A binder for this site faces a mixed chemical problem. The surface, formed mostly by loops and strands, sets greasy side chains beside lysines and arginines, so a partner has to cover nonpolar patches while accommodating the positive charges around them.

The target is a predicted thioesterase from Eubacteriales, possibly a single domain of it: MKYQVFKREINYYETDKMQVVHHSNYIRYLEECRMDFMRQIGFDYAKMEQSGIMVPVLSVSCNYKNPARFGETICIVPKVERMHGVKYEMSYRIYSEDFSVLHNEAASSHCFVDLDFKPIRLKKEYPELYNRMTELVGVELYDVSSGV

The starting design is a helical minibinder of 94 residues: GLVEAVLDFLEEADEALREGDAEEAYAFLDILSDPDGNNPFANLVEALLRDPSSESGRRFRRILRRMKRRYDRNRDRYADSPRLREVFERLFAQ

Predicted structure:
Amino acid sequence: MKYQVFKREINYYETDKMQVVHHSNYIRYLEECRMDFMRQIGFDYAKMEQSGIMVPVLSVSCNYKNPARFGETICIVPKVERMHGVKYEMSYRIYSEDFSVLHNEAASSHCFVDLDFKPIRLKKEYPELYNRMTELVGVELYDVSSGV
Amino acid sequence: GLVEAVLDFLEEADEALREGDAEEAYAFLDILSDPDGNNPFANLVEALLRDPSSESGRRFRRILRRMKRRYDRNRDRYADSPRLREVFERLFAQ
Repeated sequence: MKYQVFKREINYYETDKMQVVHHSNYIRYLEECRMDFMRQIGFDYAKMEQSGIMVPVLSVSCNYKNPARFGETICIVPKVERMHGVKYEMSYRIYSEDFSVLHNEAASSHCFVDLDFKPIRLKKEYPELYNRMTELVGVELYDVSSGV
Repeated sequence: GLVEAVLDFLEEADEALREGDAEEAYAFLDILSDPDGNNPFANLVEALLRDPSSESGRRFRRILRRMKRRYDRNRDRYADSPRLREVFERLFAQ
């Protein structure tokens, strides 16, 4: 797979009076990255929801390393850590644009439900999505040491 | 609503066990047993089980006990799983 690392610029309204990203906004950046990742693997969130698949967040954690500031561009590298079928787990690393600074280490977990919150057994009901996610478990989508 | 959802999660876990899919059965039960992550499903289960007057809590326990008995009798068939045993213990402790 040729994954394009998610990049975004830090906006002024995302920073506090110390000109650094307010810690709460990192969670939103993870969501942006996750939505882009799912689109790149063929399962755009908007289309999934139109098909009756919702993907609620069960947990999110962030470990704040070095602050990012207004005007900087960040790169976010996701990784599928586990795929259980109804549940999956991701990790993320947020870097400066040149990958020289680590800003954040994060994790999240998610489940699949229909519009009535009934669980979706992905292996049975959406085997293409299940298989695609399973193929990516443990895959390093970007090698920071080599720049690919 | 969410009460029906958590019961549906439990029933799907039971179906996964009967099919021999220990990993998916674990995942369903794990979702219901991990309140620390602001998990609405697990938080609801904890609340239901804490209330002795809850009919939904009593139904949840009855189904869970039935599942555990089936799992214990069929460990060879279901591929004995330390994670499944741990998640059952977490749920029964509530």

Nothing here is measured by experiment; all structures and effects on binding are computational predictions. Each candidate makes one change to the binder and is compared with the parent sequence, the best design up to that point.

Binder E19, in helix 1, forms salt bridges with target R121 and K124. Does predicted binding survive E19L intact?

Result: No, it weakens. Leucine only grazes target R121, and binder D21 loses its salt bridge to target K123. Binder E12 gains one to R121, but this apparently cannot make up for removing an acid from such a basic spot.

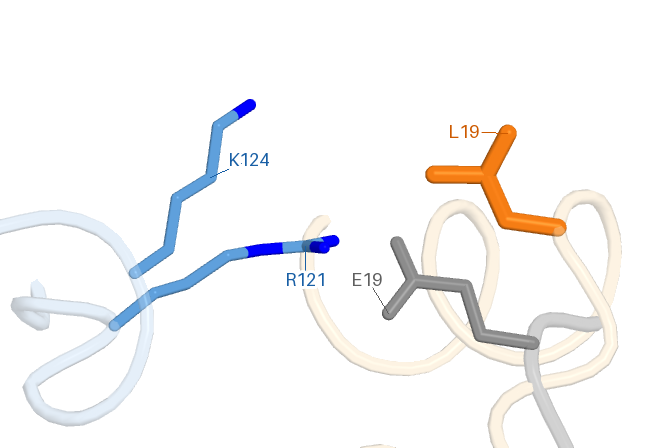
E19L beside target R121 and K124, with the old side chain in gray, the new one in orange and target residues in blue. Here and below, any dashes link polar atoms that lie close in one sampled model; a bond that most other predictions lack is treated as absent in the text.

Binder E15, also in helix 1, makes only glancing contact with target R121. If E15K were made, would you expect a stronger or weaker binder?

Result: Neither; the prediction is comparable to before, and the parent sequence stays. Lysine is just as loosely engaged. Binder E12 gains a salt bridge to target R121, while binder D8 loses touch with target K118. Position 15 is probably too peripheral for its charge to matter much.

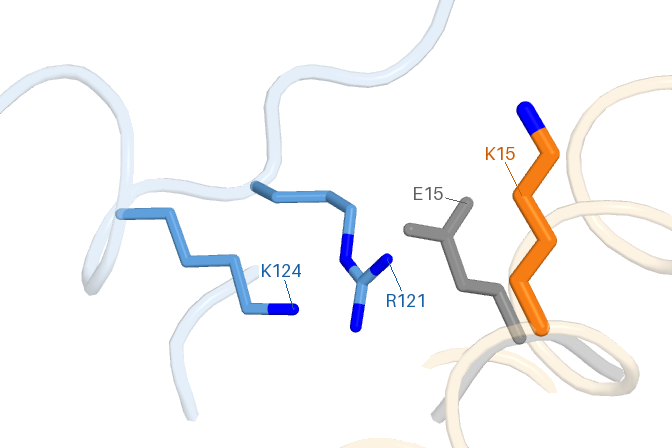
E15K with target R121 and K124.

In helix 2, binder Y26 rests against target H84. Is Y26H predicted to help or hurt?

Result: It hurts. Histidine merely brushes target R82 and H84, and binder F41 loses contact with target C111. The smaller, more polar ring may cover this edge of the site less well.

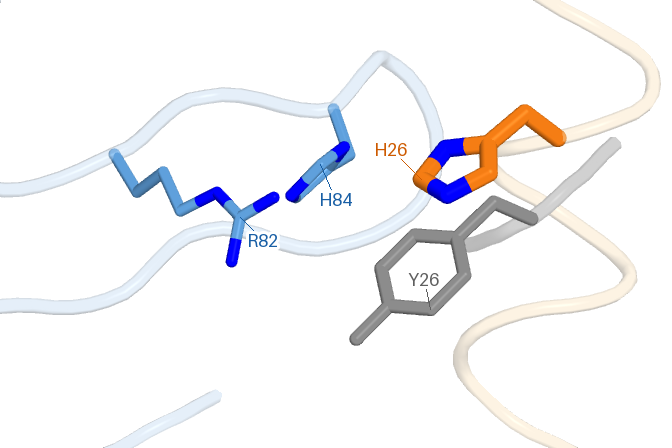
Y26H with target R82 and H84.

Binder F28, in helix 2, lies against target V86, P119 and R121. Does modelled binding survive F28W intact?

Result: No, it weakens. The tryptophan cannot be placed reliably, so its contacts are unknown. One plausible reading is that its double ring is too bulky for the space.

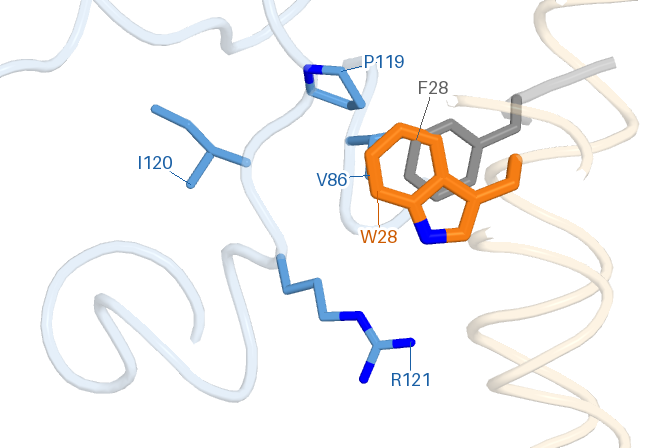
F28W with target V86, P119, I120 and R121.

Binder F9, in helix 1, sits against the nonpolar target residues V113 and P119. With F9L, would you expect a stronger or weaker binder?

Result: Much weaker, by prediction. The model leaves the leucine's placement uncertain. Leucine is still greasy, so the loss may reflect the missing reach and flat face of the ring.

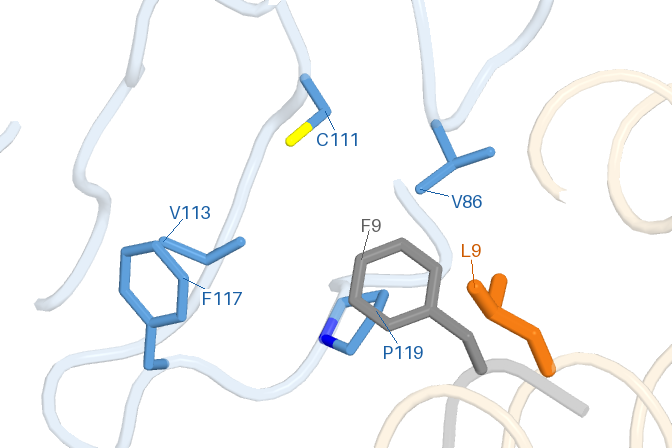
F9L with target V86, C111, V113, F117 and P119.

Binder D8, in helix 1, touches target K118 and P119. Does D8K help or hurt computed binding?

Result: It helps, and D8K enters the parent sequence. Lysine keeps the contact with target P119. Binder F41 shifts from target C111 to F117, and binder E12 loses contact with P119. Charge alone would suggest the opposite outcome near target K118, but the aspartate had no salt bridge to give up. Lysine's long carbon chain may suit the proline, and it generally favors helices more than aspartate does.

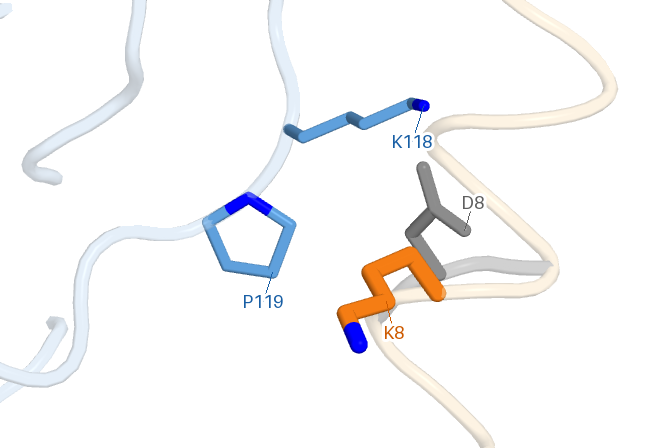
D8K with target K118 and P119.

Binder F41, in helix 3, now leans on target F117. Does predicted binding survive F41Y intact?

Result: Yes, intact but not improved, so phenylalanine stays. Tyrosine forms a hydrogen bond to the backbone of target F117, while binder A5 loses contact with that residue. The gain and loss may roughly cancel, with either ring able to fill the position.

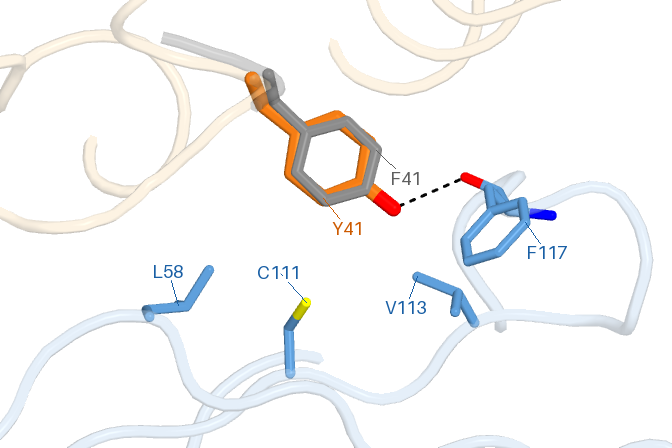
F41Y with target L58, C111, V113 and F117.

Return to binder F9, which the starting design seats against target V113 and P119. If F9V were made, would you expect a stronger or weaker binder?

Result: The prediction is far weaker, again with no dependable placement of the new residue. Valine is shorter than leucine and less suited to a helix. Together, the two substitutions suggest that a smaller aliphatic group cannot stand in for this ring.

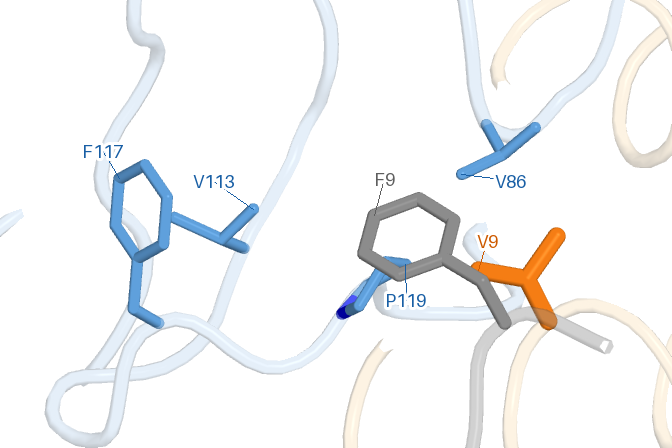
F9V with target V86, V113, F117 and P119.

Binder A27, in helix 2, nestles against target H84. Is A27T expected to help or hurt?

Result: It hurts predicted binding badly. Threonine keeps the contact and adds a hydrogen bond to the backbone of target H84. However, binder E23 loses its hydrogen bond to H84, binder Y26 loses contact with it too, and binder F41 parts from target F117. The branched side chain probably disturbs a close fit, costing more than its new bond returns.

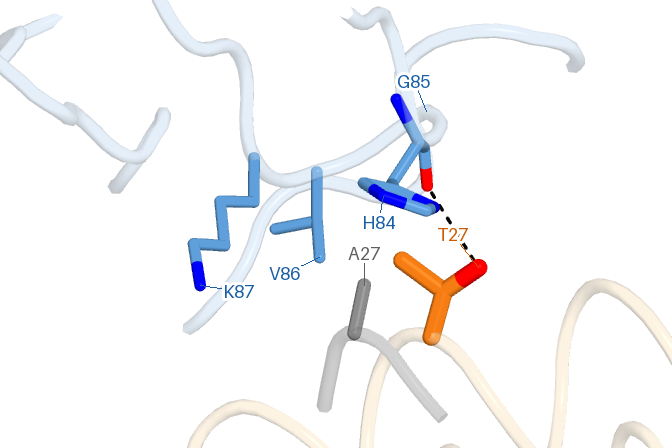
A27T with target H84, G85, V86 and K87.

Binder G1, at the start of the chain, only skims target D116. Does modelled binding survive G1H intact?

Result: Yes, it is about the same, and the change is not kept. Histidine also just skims target D116, probably because a loose chain end does little to hold a side chain in place.

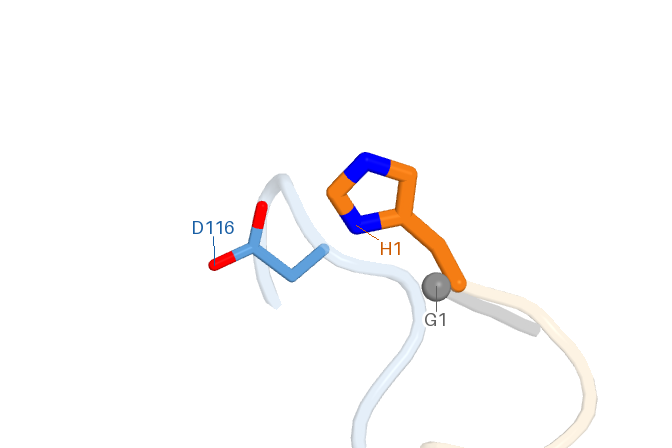
G1H with target D116.

Binder A16, in helix 1, has marginal contact with target R121. Would you expect A16P to give a stronger or weaker binder?

Result: Weaker, according to the model. Proline's own contact remains marginal. Binder E24 gains packing against target R121, but binder E12 loses it, and binder A5 parts from target F117. Proline cannot donate a backbone hydrogen bond, so it likely distorts the helix carrying A5 and E12.

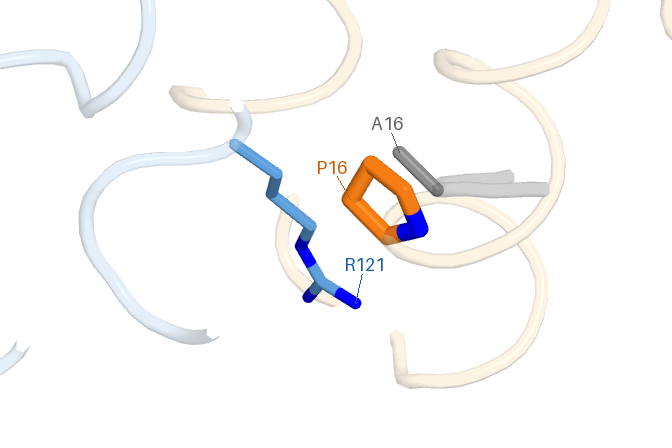
A16P with target R121.

Consider binder F28 again, still against target V86, P119 and R121. Does F28L help or hurt predicted binding?

Result: It helps, and F28L joins D8K in the parent sequence. Leucine keeps target V86 and P119 but releases R121, which gains a salt bridge from binder D21. Binder E12 regains target P119 and binder E24 reaches target G85, though binder N39 loses target L58. Since tryptophan fares worse here, a more compact nonpolar group may let its neighbors settle closer.

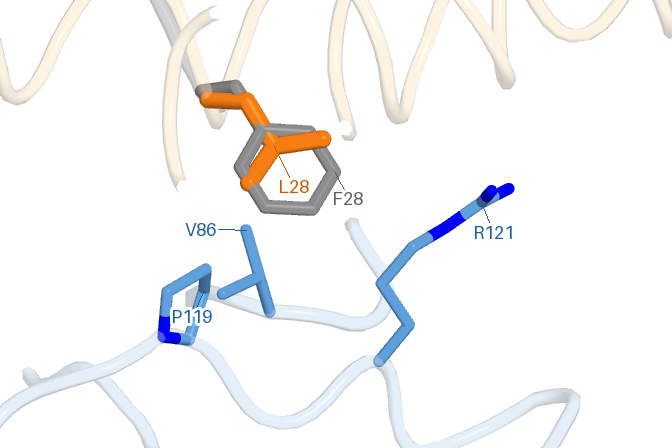
F28L with target V86, P119 and R121.

Binder N43, in helix 3, has no consistent contact with the target. Does computed binding survive N43Q intact?

Result: Yes, and it improves, so N43Q is carried forward. Glutamine makes no lasting contact either, while binder Y26 loses target H84 and binder A27 loses target K87. The contacts do not explain the gain. Glutamine's greater liking for helices is one possibility.

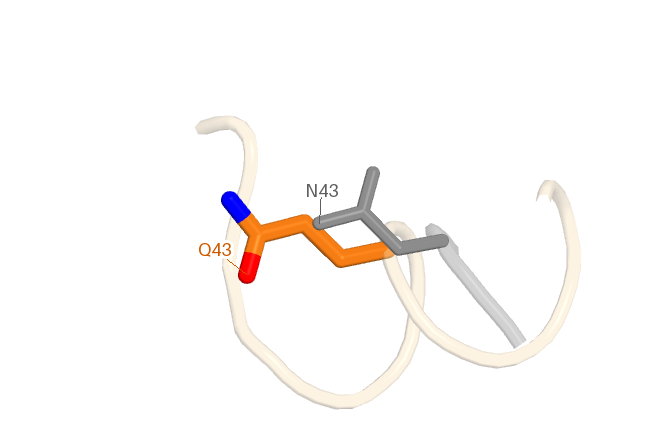
N43Q, with no target residue near enough to be drawn.

Binder R18, in helix 1, does not steadily engage the target. If R18S were made, would you expect a stronger or weaker binder?

Result: Neither; predicted binding is comparable, and arginine stays. Serine is likewise out of contact, which probably explains why losing the charge matters so little.

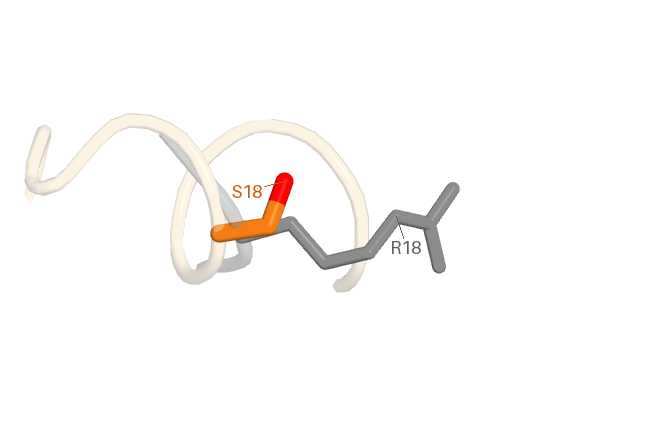
R18S, with no target residue near enough to be drawn.

Binder F41 continues to rest on target F117. Is F41N predicted to help or hurt?

Result: It hurts greatly. Asparagine finds no stable partner on the target. Binder A5 also loses target F117 and K118, and binder K8 loses target P119, although binder Y26 regains target H84. Given that tyrosine is tolerated, a large ring here probably covers the nonpolar surface and helps keep helix 1 seated.

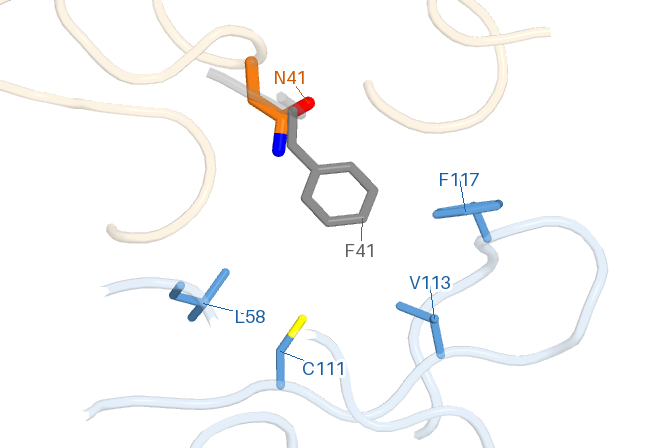
F41N with target L58, C111, V113 and F117.

The best design overall is D8K/F28L/N43Q, which is predicted to bind far better than the start and has a confidently modelled interface.

Its sequence is: GLVEAVLKFLEEADEALREGDAEEAYALLDILSDPDGNNPFAQLVEALLRDPSSESGRRFRRILRRMKRRYDRNRDRYADSPRLREVFERLFAQ

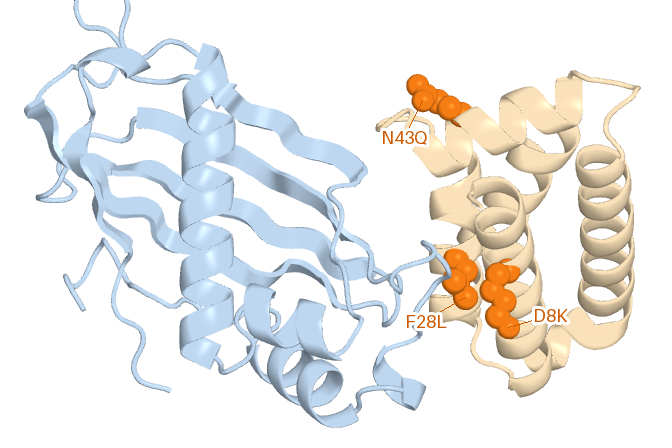
The whole final complex, with the target in pale blue, the binder in pale orange and side chains that differ from the start as orange spheres.

For this target, the predictions favor a nonpolar center with well-fitted side chains. That means phenylalanine at binder position 9 against target V113 and P119, phenylalanine or tyrosine at 41 by target F117, and leucine at 28 against target V86 and P119. Alanine suits position 27 beside target H84, and tyrosine is preferred to histidine at 26, although it makes no steady contact in the final model. Lysine at 8 and glutamine at 43 are also favored, for less certain reasons.

Around that center, the modelled interface meets positive charge with acids. Binder E12, E19, D21 and E24 gather at target R121, E19 also reaches target K124, and binder D30 pairs with target K87. Of these, only E19 is tested directly.

The predictions argue against shrinking the rings at binder positions 9 and 41, enlarging 28, branching at 27, trading the acid at 19 for leucine, or putting proline into helix 1. Positions 1, 15 and 18 appear indifferent to the changes tried, and a new hydrogen bond is no guarantee of better predicted binding when nearby contacts are lost.